Side-chain changes in a minibinder against a Clostridium GNAT acetyltransferase

The starting design was a 78-residue minibinder modelled with its first helix lying across strands and loops of the target, a GNAT family acetyltransferase from Clostridium. All structures and binding changes described here came from computational assessment of predicted interfaces, not from measurement.

Target sequence: MNDLKWEPLSVNHAEELLALWGDSDVIRYTAIPAPCSLEQIRSRIDSLSAFDVFVIRMEGEAMGVVGCIRMDGPGERYGVFYQLKKIFWGKGFATRAVEQLLMKMKEKSSSAVFYADVVAGNIASEKILRHFHFHCISVEEDGFERDGIKRAVRKYKL

Starting design: MRERLDLEKLTPEQKEKALEIYDNQASKQRSVVFSAMGKSPEEAKELAKKAQEEYEEELEEFGVTKEELKEIIKKIKQ

Predicted complex (target, then binder):
């Protein structure tokens, strides 16, 4: 099993990320609109590139995006997120990426606090968070809505 | 406005509430950042404004300033 390659997210990734953020199954539990144009993808990259966000590659293939959003205010508080192309699901790659992200961020800040939000029904994401010992600290009922369906959002902290 | 807390005599329940408010503020920020990815700059600013207002309301109801909450959290984590 080859190592994951980490590249800081930049506008040069825009065309490669079309397969990611243009996939309705990938964005199902996100606020990313469908259909997703290349212009919208570039705008998202501009927003995210201010944070510790990376494109992850396996053997030259862009697998997805993984990163941390630093919270404003005092303290080293980060929101973790990860999205992989559907062809890479169910193979342990997201777990490996999250593990490496957490290690990278703890090396930079030993006092780092991590959060993650999971929309109810996103079982795979919950399993990854529980694997890393994130614990649920609150539930926002009807915290997410897409296509007229409302779902709870479970808020996790490490 | 609720009565101000005695920061030197916090009960376990008050410490737990302080941690909840601290975590909720981070949760509101995360929601704004992720929601903004599908919004205009104007809509993103309005989301951020509402999140800030909700945070300020929680602080007022608990009886602390933002700086006092910061001090409470710092003491809890020692």
């Amino acid at each position: 099993m080859n190592d994951l390659k980490w590249e800081p997210l930049s506008v040069n990734h825009a065309e490669e990320l079309l397969a990611l953020w243009g996939d309705s199954d990938v964005i199902r539990y996100t606020a990313i609109p469908a259909p997703c144009s290349l212009e919208q993808i570039r705008s998202r990259i501009d927003s995210l590139s201010a944070f510790d966000v990376f494109v992850i590659r396996m053997e030259g293939e862009a697998m997805g995006v993984v990163g941390c959003i630093r919270m404003d205010g005092p303290g080293e508080r980060y929101g973790v997120f990860y999205q992989l192309k559907k062809i890479f699901w169910g193979k342990g790659f997201a777990t490996r990426a999250v593990e490496q992200l957490l290690m990278k961020m703890k090396e930079k800040s030993s006092s780092a606090v991590f959060y993650a939000d999971v929309v109810a029904g996103n079982i795979a994401s919950e399993k990854i968070l529980r694997h890393f010992h994130f614990h649920c600290i609150s539930v926002e009922e009807d915290g997410f809505e897409r296509d007229g369906i409302k779902r709870a959002v479970r808020k996790y902290k490490l | 406005m609720r009565e101000r807390l005695d920061l030197e005599k916090l009960t376990p329940e008050q410490k737990e509430k302080a941690l909840e408010i601290y975590d909720n503020q981070a949760s509101k920020q995360r929601s704004v950042v992720f929601s903004a990815m599908g919004k205009s700059p104007e809509e993103a600013k309005e989301l951020a404004k509402k999140a800030q207002e909700e945070y300020e309301e929680e602080l007022e109801e608990f009886g602390v300033t933002k700086e006092e909450l910061k001090e409470i959290i710092k003491k809890i984590k020692q």

Along binder helix 1, Tyr22 and Gln25 engaged target Arg77, while Asp23, Ala26 and Arg30 gathered around target Tyr115. Binder Ser27 hydrogen-bonded to target Lys155, and binder Gln29 to the backbone of target Asp72. Farther along, binder Val33 and Phe34 rested on target Ile69 and Phe81, respectively, and Met37, in the following loop, reached a target helix. Binder helix 3 touched target Pro74 through Lys70. Each variant was compared with the parent sequence, meaning the best design up to that point, and all mutations were in the binder.

1. Ala26 to Asp, together with Lys77 to Leu, made predicted binding far weaker. Ala26 had nestled against target Met71 and Tyr115, and Lys77 had lain near the like-charged target Lys157. The variant could not be placed reliably on the target. Burying a carboxylate at position 26 may have been costly, but the two effects could not be separated, and neither mutation was kept.

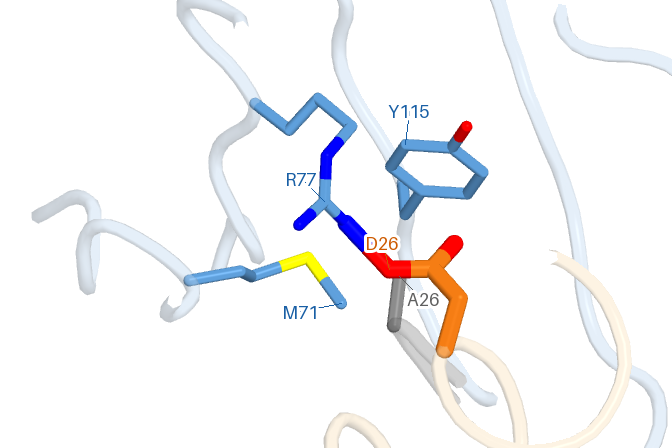
Binder Ala26 to Asp, with the old side chain in gray, the new one in orange, and target Met71, Arg77 and Tyr115 in blue. Here and below, any dashes link polar atoms that lie close in one sampled model; some don't hold up in repeat predictions, and the text doesn't count them.

2. Asn24 to His was computed to be unfavorable. This helix 1 asparagine had no persistent contact with the target, and the histidine variant had no dependable binding geometry, so the contacts did not explain the loss. Asn24 stayed.

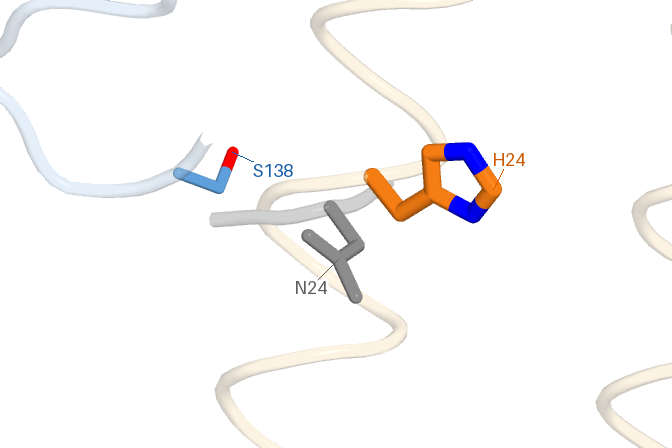
Binder Asn24 to His, shown with target Ser138.

3. Gln29 to Phe and Met37 to Val were together expected to reduce affinity greatly. Gln29 had lain against target Met71 and Asp72, bonding to the latter's backbone, while Met37 had reached target Arg44 and Leu48. No trustworthy complex emerged, and the pair was dropped. A phenyl ring cannot make that hydrogen bond and valine has less reach than methionine, so either could have contributed.

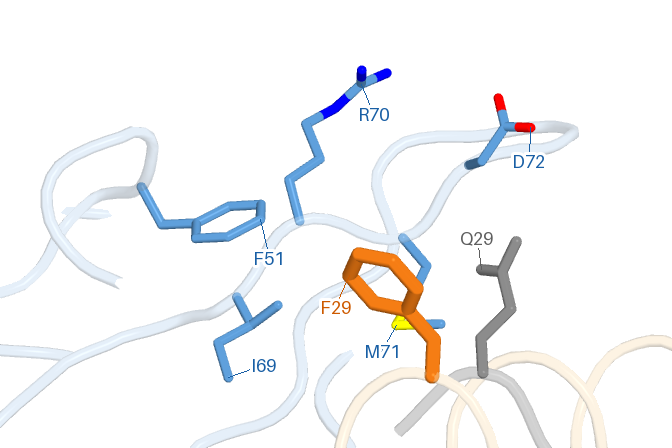
Binder Gln29 to Phe among target Ile69, Arg70, Met71 and Asp72.

4. With Ser27 to Phe, predicted binding was stronger. Serine's hydrogen bond to target Lys155 gave way to a ring lying against target Tyr115, Ile137 and Lys155. Covering this largely nonpolar strand surface probably outweighed the lost bond. Nearby, binder Arg30 left target Met71, Tyr115 and the like-charged Lys155, and bonded to the backbone of target Val80. This variant became the parent sequence.

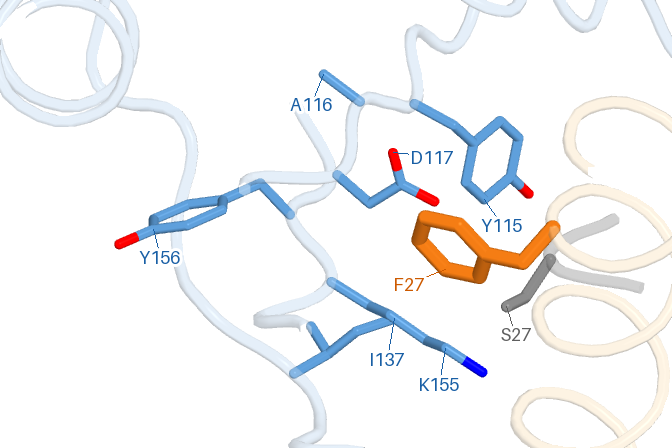
Binder Ser27 to Phe beside target Tyr115, Ile137 and Lys155.

5. Phe27 to Tyr, combined with Arg30 to Lys, was computed to be highly unfavorable. Tyr27 kept the ring's contacts and added a hydrogen bond to the backbone of target Tyr156. Lys30 preserved the salt bridge to target Asp117 and touched target Gly79, but lost the bond to target Val80. The binder also shifted, and its Tyr22 came off target Pro74. Two conservative substitutions could thus disturb the fit, though neither could be blamed alone. Both were discarded.

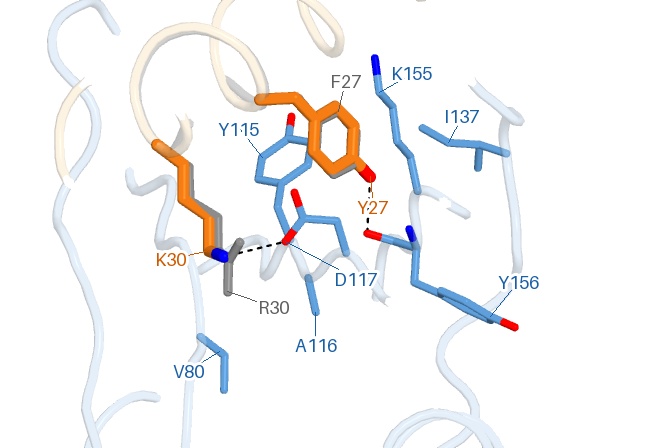
Binder Arg30 to Lys and Phe27 to Tyr, with target Val80, Tyr115, Asp117 and Tyr156.

6. Tyr22 to Phe left predicted binding essentially unchanged. The ring still met target Pro74 and Arg77, and its backbone still bonded to that arginine. The hydroxyl's bond to the backbone of target Pro74 disappeared, suggesting that it had added little. The parent sequence retained tyrosine.

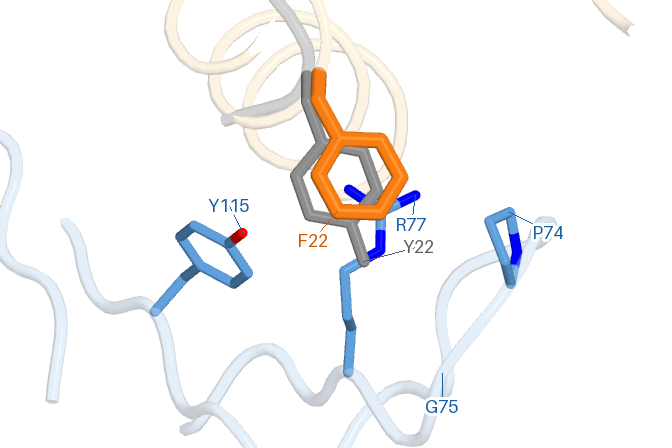
Binder Tyr22 to Phe near target Pro74, Gly75 and Arg77.

7. Pairing Phe27 to Asp with Met37 to Leu gave much weaker predicted binding. Phe27 had covered target Tyr115, Ile137 and Lys155, and Met37 had leaned on target Arg44, Ser47 and Leu48. The variant's placement was uncertain. Putting a small charged group where the ring had been was a plausible cause, although leucine's share was unknown. Neither mutation was carried forward.

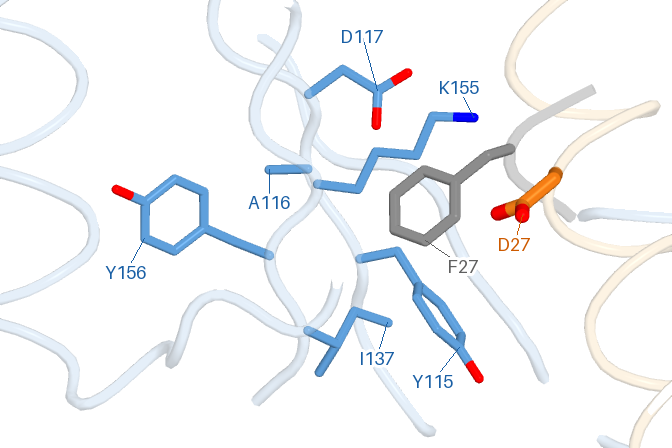
Binder Phe27 to Asp, with target Tyr115, Asp117, Ile137 and Lys155.

8. Phe27 to Ile was expected to reduce affinity sharply. With the ring gone from target Tyr115, Ile137 and Lys155, the binder had no well-defined position. Hydrophobicity alone was apparently insufficient: isoleucine branches close to the backbone and lacks a flat aromatic face. Phe27 remained.

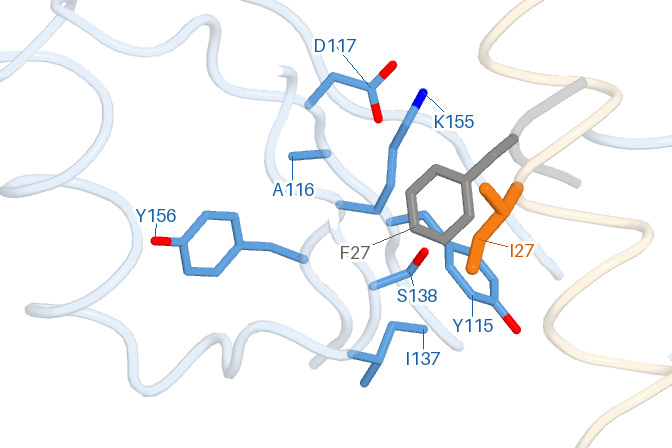
Binder Phe27 to Ile alongside target Tyr115, Ile137 and Lys155.

9. For Asp23 to Met, predicted binding was far weaker. Aspartate had hydrogen-bonded to target Tyr115, formed a salt bridge with target Lys157 and touched target Ile137. The variant yielded no reliable complex, probably because methionine could not replace those polar interactions, and it was set aside.

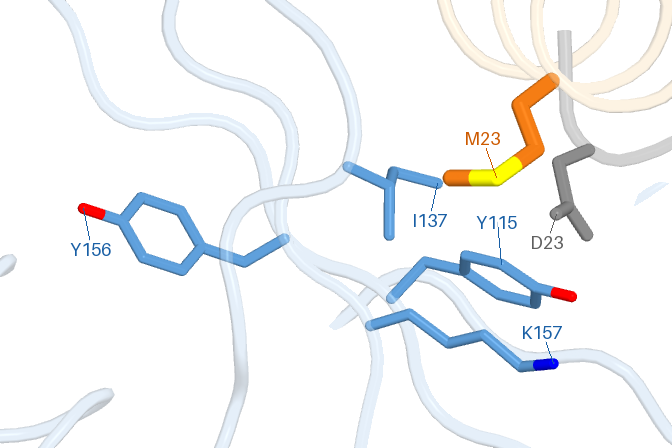
Binder Asp23 to Met, with target Tyr115, Ile137 and Lys157.

10. Arg30 to Met was computed to be strongly favorable. Arginine's salt bridge to target Asp117 and its bond to the backbone of target Val80 were lost, while methionine settled against target Met71, Gly79, Tyr115 and Ala116. Glycine and alanine leave room on a strand surface, and a flexible nonpolar chain likely filled it without the cost of stripping water from a charge. Met30 joined Phe27 in the parent sequence.

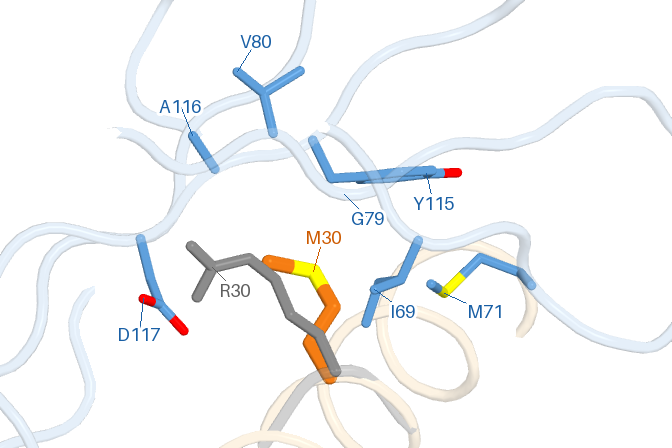
Binder Arg30 to Met among target Met71, Gly79, Tyr115, Ala116 and Asp117.

11. Phe27 to Trp weakened predicted binding. Tryptophan kept phenylalanine's partners and also reached target Tyr156, hydrogen-bonding to its backbone, but binder Asp23 lost contact with target Ile137. The larger ring may have gained its contacts at the expense of a neighbor's fit. It was not adopted.

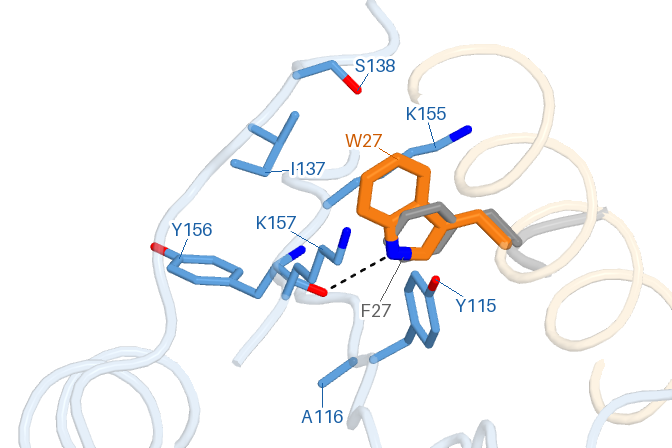
Binder Phe27 to Trp beside target Tyr115, Ile137, Lys155 and Tyr156.

12. Asp23 to Lys was expected to cause a large drop in affinity. The mutation reversed the charge that had paired with target Lys157 and removed the acceptor for target Tyr115. No convincing bound arrangement was found. Repulsion may have contributed, though the methionine result suggested that losing the carboxylate was damaging in itself. Asp23 was retained.

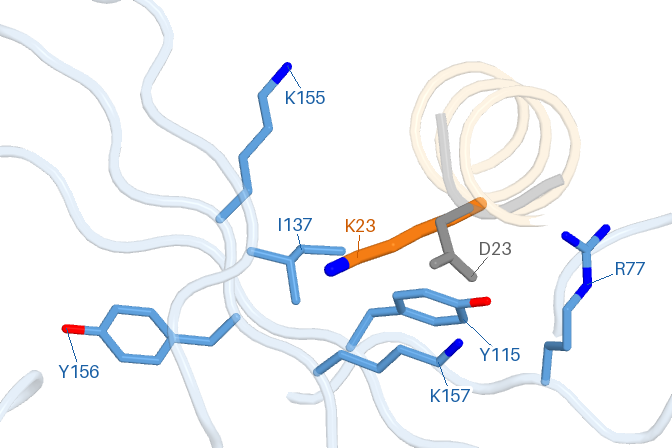
Binder Asp23 to Lys, overlaid on the parent sequence's pose, with target Tyr115, Ile137 and Lys157.

13. Met30 to Val was computed to be unfavorable. Valine touched target Met71 and Asp117 but no longer met target Gly79, Tyr115 or Ala116, presumably being too short to fill the space. New contacts elsewhere, including a bond from binder Gln25 to the backbone of target Asp72, did not compensate, and Met30 stayed.

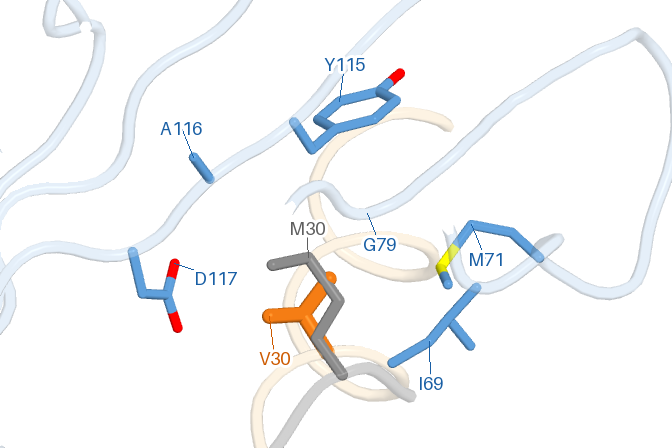
Binder Met30 to Val, with target Met71, Gly79, Tyr115 and Asp117.

14. After Ala26 to Trp, predicted binding was much weaker. Alanine's methyl group had fitted against target Met71 and Tyr115, whereas the variant could not be positioned with any certainty. The helix probably passed too close to the target here to admit an indole ring. The parent sequence was unchanged.

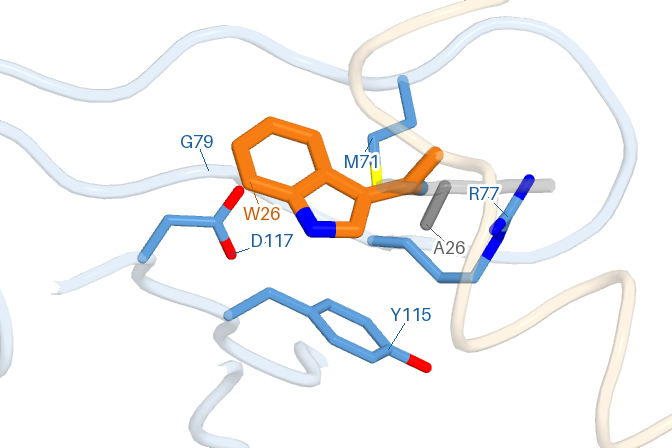
Binder Ala26 to Trp near target Met71, Arg77 and Tyr115.

15. Lys70 to Asp and Lys77 to Met, both in helix 3, were together expected to enhance affinity. Position 70 stayed against target Pro74. Lys77 had only grazed target Val113, whereas Met77 lay on target Pro74 and Gly75. Binder Ile73 and Lys74 also met that proline, and binder Tyr22 gained a hydrogen bond to target Arg77. Helix 3 seemed to sit more snugly on the target loop, perhaps through added nonpolar contact or reduced positive charge, but neither mutation was tested alone. Both entered the parent sequence.

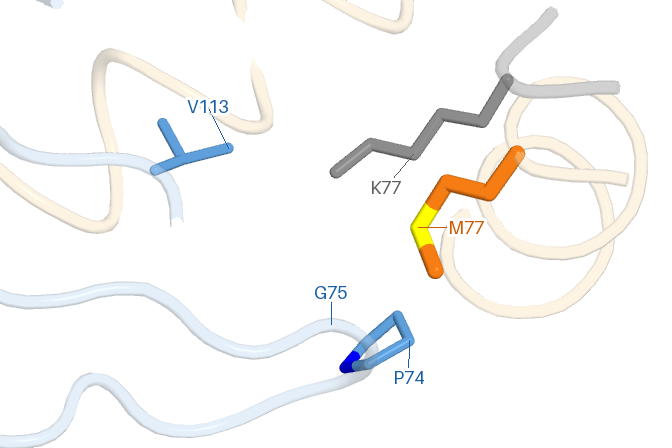
Binder Lys77 to Met, with target Pro74, Gly75 and Val113.

16. Ala26 to Arg, with Ile73 to Tyr, was computed to be very unfavorable. Arg26 kept alanine's partners and bonded to the backbone of target Asp72, but brought its positive charge against target Arg77. Position 73 left target Pro74 to touch and hydrogen-bond to the same arginine, which lost its bonds to binder Gln25 and the backbone of binder Tyr22. Crowding and repulsion there were plausible causes, with each mutation's share unresolved. The pair was rejected.

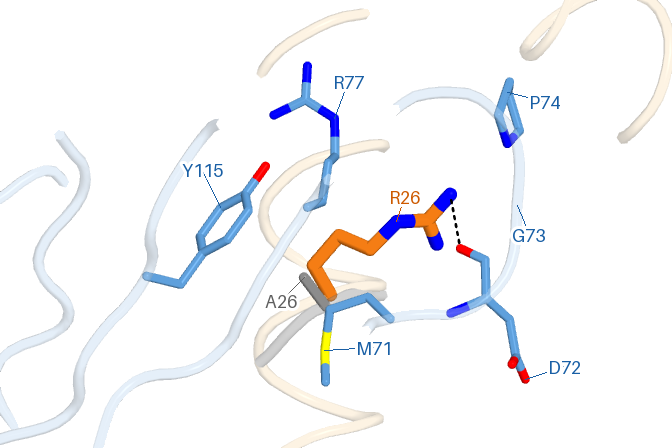
Binder Ala26 to Arg among target Met71, Asp72, Arg77 and Tyr115.

17. Phe27 to Trp, now in the parent sequence carrying Asp70 and Met77, again gave weaker predicted binding. As before, the indole added contact and a backbone hydrogen bond with target Tyr156, while binder Asp23 came away from target Ile137. The repetition pointed to a local problem of fit, and Phe27 was kept.

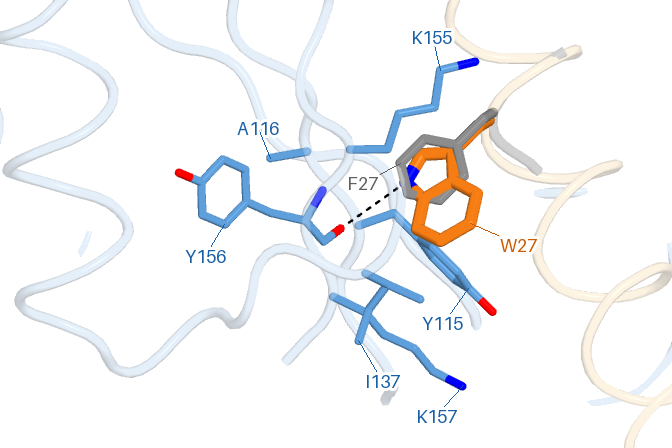
Binder Phe27 to Trp, with target Tyr115, Ile137, Tyr156 and Lys157.

The best design overall was variant 15, which carried Ser27 to Phe, Arg30 to Met, Lys70 to Asp and Lys77 to Met. Its predicted binding was far stronger than that of the starting design, and its interface was modelled with confidence.

Final design: MRERLDLEKLTPEQKEKALEIYDNQAFKQMSVVFSAMGKSPEEAKELAKKAQEEYEEELEEFGVTKEELDEIIKKIMQ

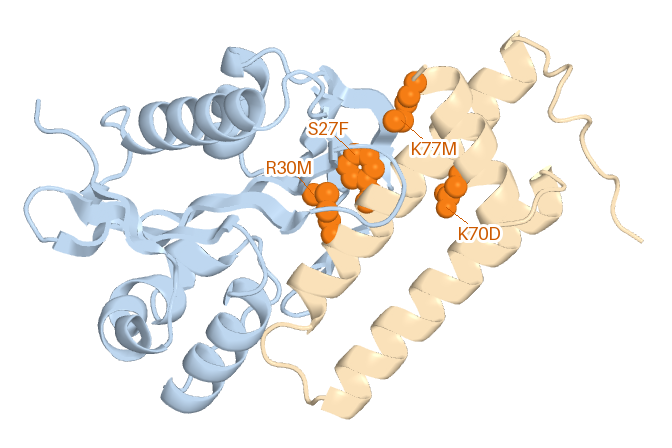
The whole final complex, with the target in pale blue, the binder in pale orange, and side chains that differ from the start as orange spheres.

Against this target, the predictions favored an interface carried by binder positions 23, 26, 27 and 30, along one face of helix 1. Position 23 did best as aspartate, paired with target Tyr115 and Lys157, and position 26 as a small alanine. Position 27 preferred phenylalanine over target Tyr115, Ile137 and Lys155, and position 30 a long, flexible, nonpolar methionine beside target Met71 and Gly79. Around this core, either tyrosine or phenylalanine served at binder position 22. Support for binder Gln29, Met37, Asp70, Ile73 and Met77 came only from paired mutations and was therefore less certain.

The predictions argued against removing the carboxylate at binder position 23, placing histidine at 24, adding bulk at 26, using a beta-branched or oversized side chain at 27, and putting arginine or a short valine at 30. At positions 27 and 30, they favored a well-fitting nonpolar side chain over additional hydrogen bonds or a salt bridge.